User: The target is an HTH IS21-type domain-containing protein from Faecalibacterium sp. An77, possibly just one domain of it, and the binder is an antibody Fv.

Target: MIRSGLILMIKDLAGKGKSAYAIGQEIGISKNTARKYMEQADRQHGLKGVSKGSKLDPYKPQLNEWMGQGIFNCVVLLERLRELGYDGGMSILKAYVHPYRPAKAAPAIS

Starting design: VH: QVQLVQSGAELKKPGSSVKVSCKASGYTFTKGNINWVKQAPGQGLEWIGRIRTKTGRTHYNQDFKDKATLTVDKSTNTAYMELSSLRSEDTAVYYCARQKPITIKDWGQGTLVTVSS VL: DIQMTQSPSTLSASVGDRVTITCKASENIGLFGSWYQQKPGKAPKLLIYGISKLHTGVPSRFSGSGSGTDFTLTISSLQPDDFATYYCGQLNPTNDTFGQGTKVEVK

Structure prediction before any mutation:
Amino acid sequence: MIRSGLILMIKDLAGKGKSAYAIGQEIGISKNTARKYMEQADRQHGLKGVSKGSKLDPYKPQLNEWMGQGIFNCVVLLERLRELGYDGGMSILKAYVHPYRPAKAAPAIS
Amino acid sequence: QVQLVQSGAELKKPGSSVKVSCKASGYTFTKGNINWVKQAPGQGLEWIGRIRTKTGRTHYNQDFKDKATLTVDKSTNTAYMELSSLRSEDTAVYYCARQKPITIKDWGQGTLVTVSS
Amino acid sequence: DIQMTQSPSTLSASVGDRVTITCKASENIGLFGSWYQQKPGKAPKLLIYGISKLHTGVPSRFSGSGSGTDFTLTISSLQPDDFATYYCGQLNPTNDTFGQGTKVEVK
């Protein structure tokens, strides 16, 4: 994997409007590799993805409440969102919920 | 430009049934929900239920689950509400309403159902 | 079921008055609260959604504020067109509810 420092440089240059080609020339990687990490940086920080940001945003406080109640099943969450008028897809929902899923509990040690 | 046009007023006898129609235009009918709301004379608004027009999935107010049946016909962009075993307490104006994200926005003009002997 | 308690039930006011109508939800409804205006013989009209967002075309004298448990509709300077009945409402995955209504009438 490319080091996180390079990903931050790609993100900074992309934020300044540089193309994948220009970024690749500046930091010494192919345009396809630069594009790969520009897309990864956008997903990681949520800066792009027109349908992701605009469609789920009104529901995020409610999703946070449901996840706080222990509800992480995206099939259940999506059905609840549909009743509130959500017209986006499962992929956007899964991406939002994924970081909040609980880790497995460590075994009890006596 | 969004319009919900409901069927006309109905005069019914106790024990009969009625089917109210709600024809939608000006938007993609299969995107969203249609809600139904009762308003008895001089009273407030009471939610009856909701139907997801794409799938036909319904949710009902518990007080209406044995009274109302919601359906859709996607080929005519029309939602229906059938009220069974009509009683005088069912006399009301009935609204259909389009749900947008996080709110109910577009309302039909209402259908008066009168139940009298 | 989430119960919506609206107050007052009736309010007498004059043109130019500041009018405030309150709605209390029995559970936190988040941003899924709305306000509607209804005149006799007409369907309800959306005024406010998302607790505080003014619906397109609604005059700026209308505003919404508060939280998912206690929220208000305010008319800053009542106009003749504003004598009507007002309802709060909420969306819920299993059951929507409305307040019982507030009739704003001429003093």

How does the antibody sit?

Model: All structures here are computed, and so is every verdict on binding; nothing is measured. H: and L: mark the heavy and light chains, each numbered sequentially, and unprefixed residues are the target's.

The antibody covers a helical patch and an adjoining loop. H:Arg50, H:Arg52 and H:Arg57 form salt bridges with the acidic pair Glu79 and Glu83. H:Asn33, H:His59, H:Gln99 and H:Ile102 add hydrogen bonds along Arg82 to Leu84. Nearby, H:Pro101, H:Ile102, L:Phe32 and L:Pro93 pack against a surface that includes Tyr59, Trp66 and Leu84. This design is the first baseline.

User: What does L:L91N do?

Model: L:Leu91, in CDR-L3, only grazes Leu84. The mutation brings a large predicted loss, with no reliable pose. The leucine may support the surrounding loops in a way polar asparagine cannot.

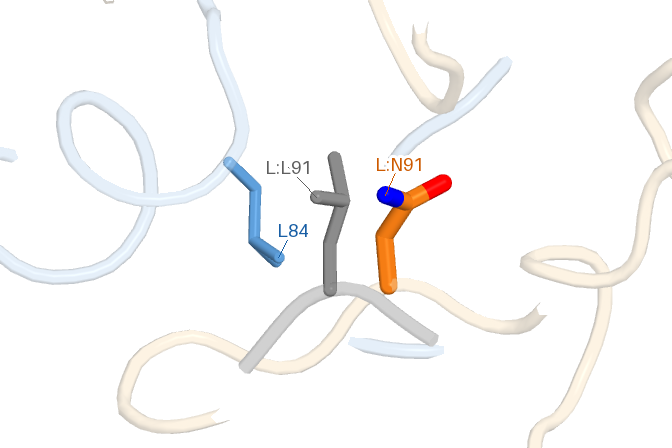
L:L91N beside Leu84, with the old side chain gray, the new one orange and target residues blue. In every panel, a dashed line is a polar contact in that particular model; the text goes by what most predictions agree on, which may be fewer bonds.

User: And L:L31E?

Model: L:Leu31, in CDR-L1, brushes Pro58 and Pro61. This design is predicted to improve binding and becomes the baseline. The glutamate makes no persistent target contact, so the contacts don't explain the gain; an exposed rim position may simply suit a charged residue.

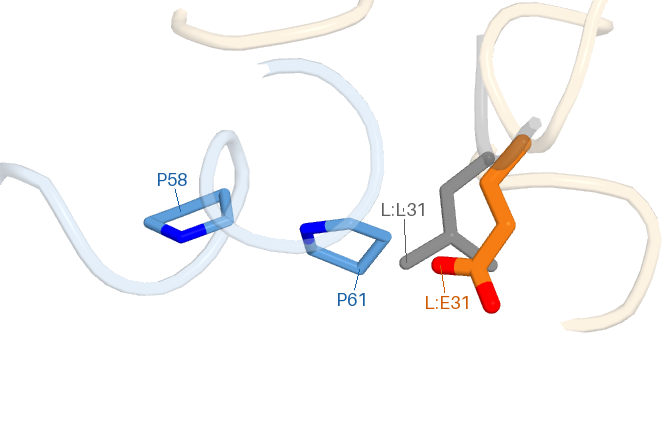
L:L31E near Pro58 and Pro61.

User: What about H:I102V/L:N92E?

Model: H:Ile102 packs against Tyr59 and shares a backbone hydrogen bond with Leu84, which L:Asn92 lightly touches. The pair is strongly disfavored by the calculation, and no dependable pose emerges. Shorter valine might weaken the packing, or glutamate might bring charge too near a nonpolar patch.

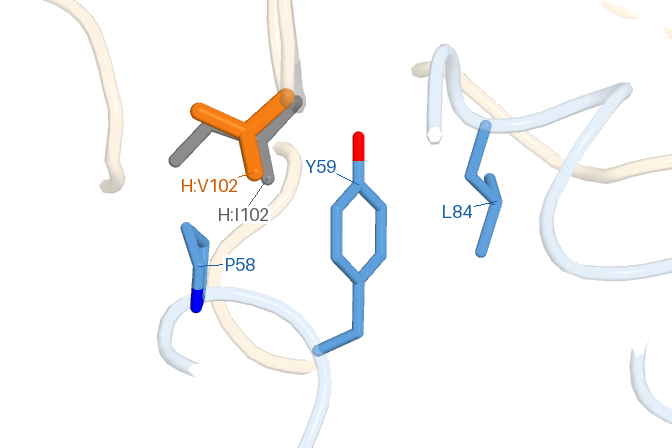
H:I102V laid onto the baseline's pose, with Pro58, Tyr59 and Leu84.

User: How does H:K100P/L:P93V fare?

Model: H:Lys100 skims Leu84 and Gly85, while L:Pro93 rests on Trp66, Arg80 and Leu84. The result is a predicted gain, and both mutations enter the baseline. L:Val93 keeps those contacts and also reaches Glu83. H:Pro100 stays peripheral, but its neighbor H:Pro101 now packs against Gly85. Valine may fill its site better and proline may stiffen CDR-H3, though neither can be credited alone.

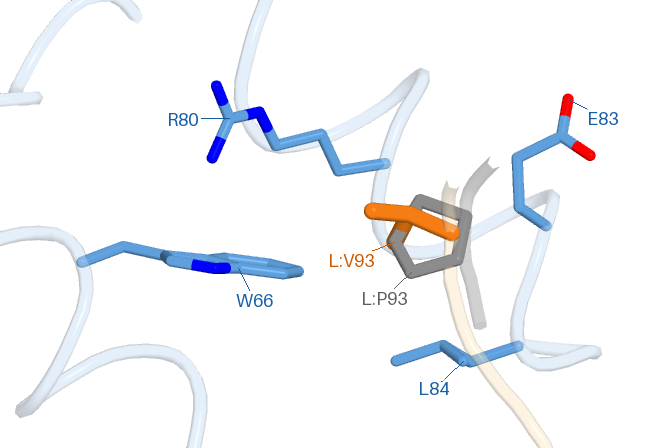
L:P93V among Trp66, Arg80, Glu83 and Leu84.

User: What happens with H:R50F/H:P101A?

Model: H:Arg50 holds Glu83 through a salt bridge, a backbone hydrogen bond and packing. H:Pro101 lies against Tyr59 and Gly85. This design is expected to be a much weaker binder and has no trustworthy pose. Phenylalanine cannot pair with an acid, and alanine may loosen the loop; either could be responsible.

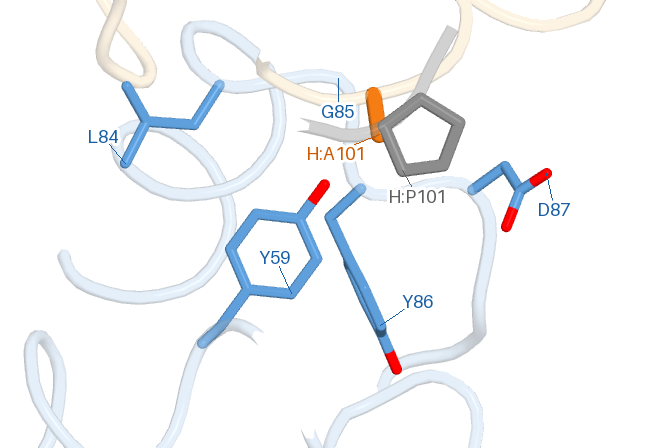
H:P101A laid onto the baseline's pose, with Tyr59 and Leu84 through Asp87.

User: And L:G30F?

Model: L:Gly30 has no lasting contact with the target. The mutation is predicted to boost binding and is carried forward. The new ring packs against Pro61, Gln62 and Glu65, and H:Ile102 picks up Pro58. The gain probably comes from covering helix surface that glycine leaves bare.

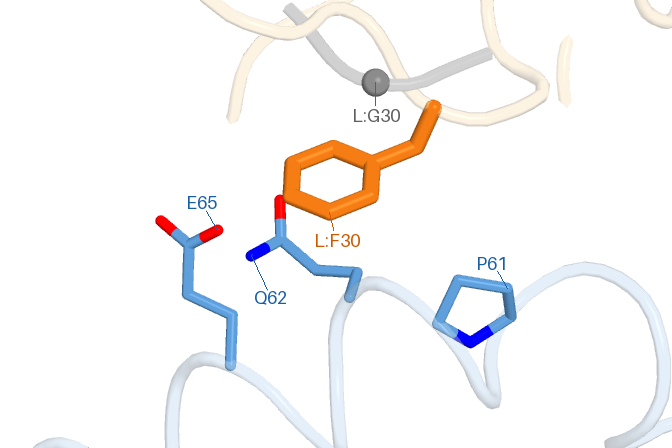
L:G30F with Pro61, Gln62 and Glu65.

User: What about L:F32V, two positions along?

Model: L:Phe32 sits against Tyr59, Gln62 and Leu84. Replacing it is predicted to impair binding severely. Valine makes no stable contact, and L:Val93 loses Leu84 too. It is probably too short to span these residues as the ring does.

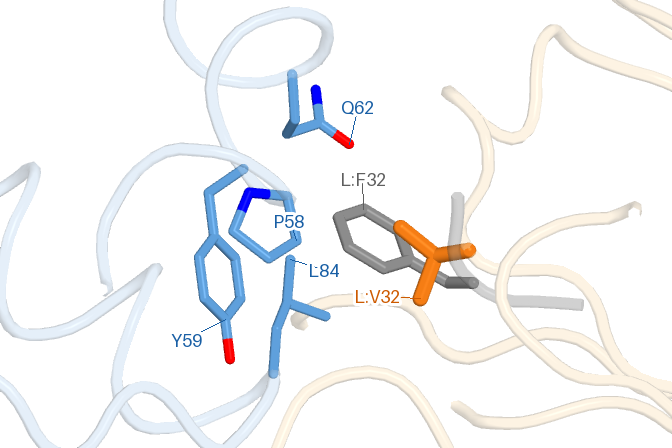
L:F32V with Pro58, Tyr59, Gln62 and Leu84.

User: What does H:N33Q/L:E31D do?

Model: H:Asn33 hydrogen-bonds to the backbone of Arg82 and Glu83, and in the current baseline L:Glu31 leans on Pro58. The pair gives a large predicted loss, with no well-defined pose. Both mutations keep the chemistry but alter the reach. Backbone hydrogen bonds demand precise spacing, so the longer glutamine is a plausible but unproven cause.

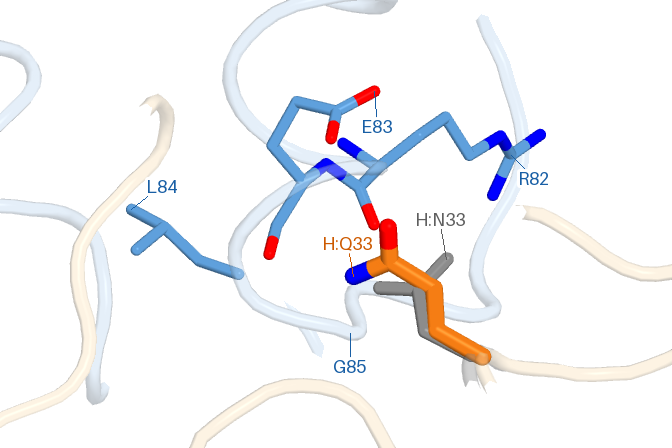
H:N33Q laid onto the baseline's pose, with Arg82 through Gly85.

User: And H:N33E/H:R50S?

Model: H:Asn33 makes those same backbone bonds, and H:Arg50 pairs with Glu83. The calculation heavily disfavors this design, and its pose is unresolved. Glutamate cannot ordinarily donate hydrogen bonds to backbone carbonyls, and serine gives up the salt bridge. Together they probably make this face too negative for an acidic patch.

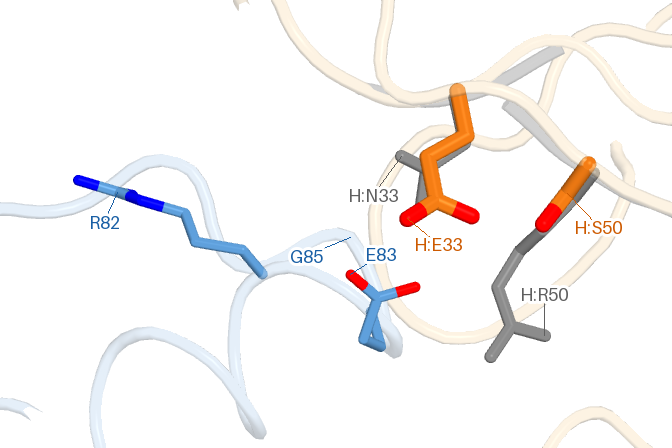
H:N33E/H:R50S laid onto the baseline's pose, with Arg82, Glu83 and Gly85.

User: How does L:L91F fare?

Model: L:Leu91 still has only a glancing contact with Leu84. Phenylalanine is predicted to diminish binding sharply. It touches Leu84 just as lightly, and H:Ile102 even gains a backbone hydrogen bond to Tyr59, so the contacts don't account for the loss. Taken with the asparagine result, this suggests that both leucine's shape and its nonpolar character matter.

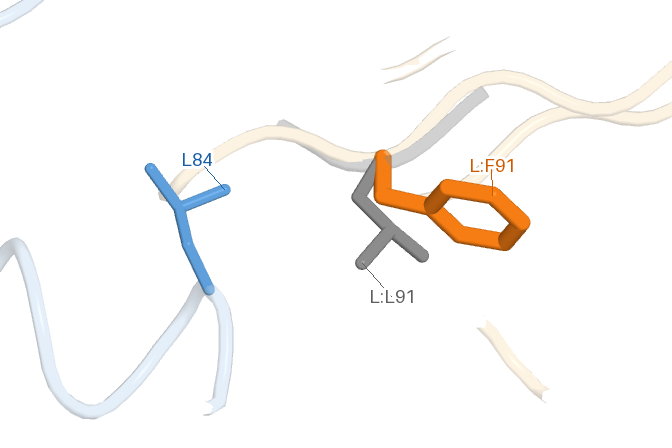
L:L91F beside Leu84.

User: What about H:H59Y/H:P101L?

Model: H:His59 packs against Glu83 and hydrogen-bonds to it, while H:Pro101 rests on Gly85. A large loss is predicted. H:Tyr59 keeps the packing without the hydrogen bond, and H:Leu101 contacts the target's Tyr59 and Tyr86 in place of Gly85. The missing bond, the missing proline or both may be costly.

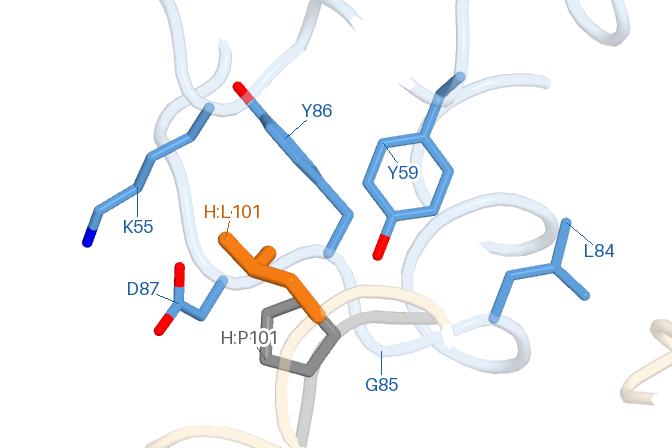
H:P101L with Lys55, Tyr59 and Leu84 through Asp87.

User: And H:P101G by itself?

Model: This removes the ring that lies on Gly85, and the design is expected to be a weaker binder. Glycine only brushes Tyr59, Leu84 and Gly85. H:Arg50 gains a hydrogen bond to the Glu83 backbone, but H:Ile102 loses its backbone bond with Leu84. Proline probably holds its neighbor in position for that bond.

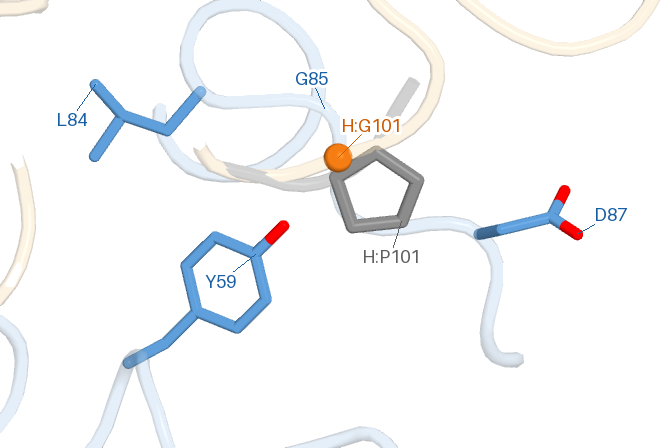
H:P101G with Tyr59, Leu84, Gly85 and Asp87.

User: What does H:P101T do there?

Model: It gives up the same proline contact with Gly85 and is also predicted to impair binding. Threonine merely skims Tyr59, Leu84 and Gly85, and the bond between H:Ile102 and Leu84 again disappears. Having a side chain is evidently not enough, which points to proline's constraint on the backbone.

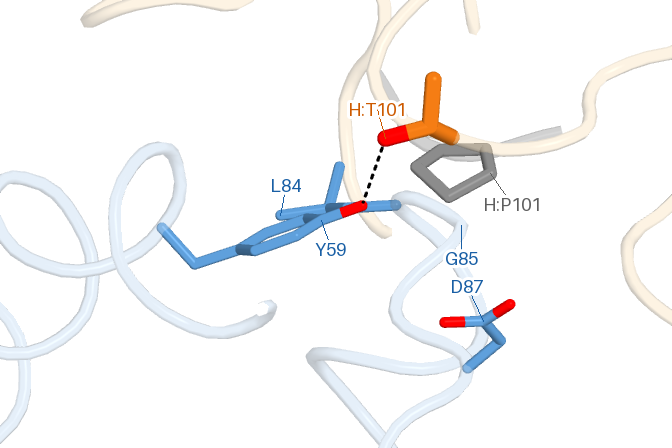
H:P101T with Tyr59, Leu84, Gly85 and Asp87.

User: What happens with H:P100V/L:V93A?

Model: H:Pro100 grazes Leu84 and Gly85, and L:Val93 nestles among Trp66, Arg80, Glu83 and Leu84. The outcome is a predicted loss. H:Val100 makes the same light contacts, whereas L:Ala93 retains only Arg80. Alanine probably underfills the site, although removing the proline may contribute.

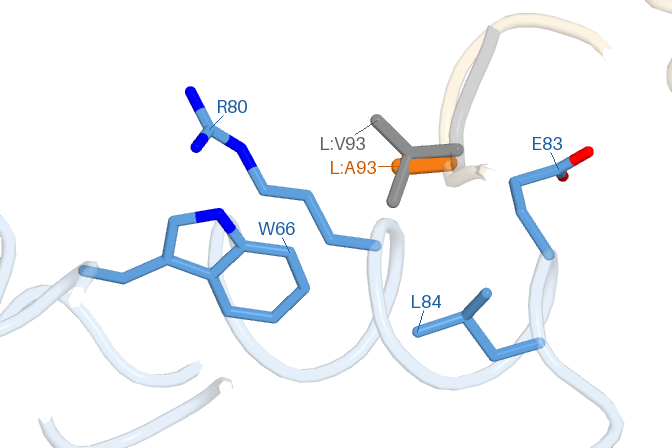
L:V93A among Trp66, Arg80, Glu83 and Leu84.

User: And H:P100F/L:F30L?

Model: H:Pro100 sits at the edge of Leu84 and Gly85, and L:Phe30 covers Pro61, Gln62 and Glu65. This design is predicted to diminish binding greatly. L:Leu30 misses Glu65, H:Phe100 brushes only Leu84, and H:Gln99 takes over the Gly85 contact from H:Pro101. H:Arg52 gains a salt bridge with Glu83 and escapes the like charge of Arg82, but that apparently cannot offset reduced helix coverage, a shifted CDR-H3, or both.

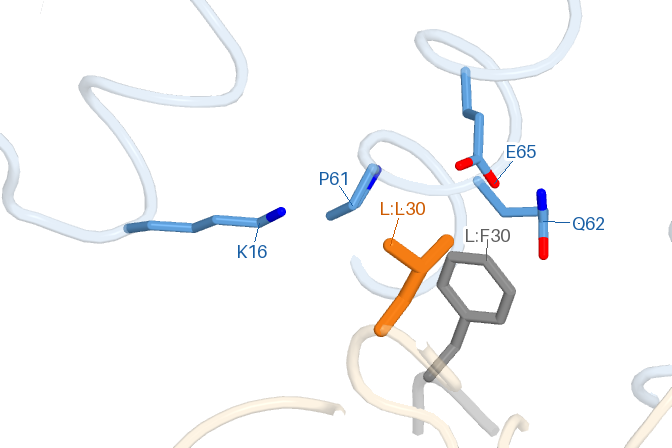
L:F30L with Lys16, Pro61, Gln62 and Glu65.

User: Which design is best overall?

Model: The one carrying H:K100P/L:G30F/L:L31E/L:P93V. It is expected to be a much stronger binder than the start, and its interface is modelled with confidence.

Its sequence: VH: QVQLVQSGAELKKPGSSVKVSCKASGYTFTKGNINWVKQAPGQGLEWIGRIRTKTGRTHYNQDFKDKATLTVDKSTNTAYMELSSLRSEDTAVYYCARQPPITIKDWGQGTLVTVSS VL: DIQMTQSPSTLSASVGDRVTITCKASENIFEFGSWYQQKPGKAPKLLIYGISKLHTGVPSRFSGSGSGTDFTLTISSLQPDDFATYYCGQLNVTNDTFGQGTKVEVK

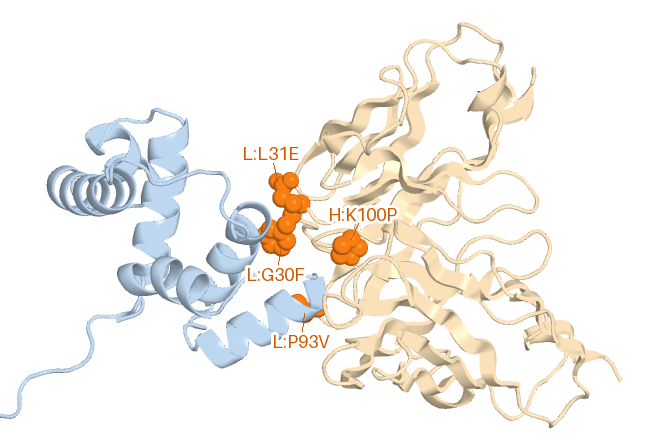
The whole final complex, with the target pale blue, the binder pale orange and side chains that differ from the start as orange spheres.

User: So what does this target want from a binder?

Model: The predictions favor positive charge and hydrogen-bond donors facing Glu79, Glu83 and the Arg82 backbone. H:Arg50, H:Arg52, H:Arg57, H:Asn33, H:His59 and H:Gln99 supply these, although the ones mutated here change only in pairs.

They also favor close nonpolar packing: aromatic rings at L:30 and L:32 along the helix from Tyr59 to Glu65, valine at L:93 by Trp66 and Leu84, and isoleucine at H:102. Proline at H:101 appears to preserve the backbone bond between H:Ile102 and Leu84, and the best design has another at H:100. At the rim, L:31 does better with glutamate than with leucine.

The calculations argue against shrinking the packing residues, stripping donors from around Glu83, replacing H:Pro101, or putting a polar or bulkier residue in place of L:Leu91, however little it touches the target.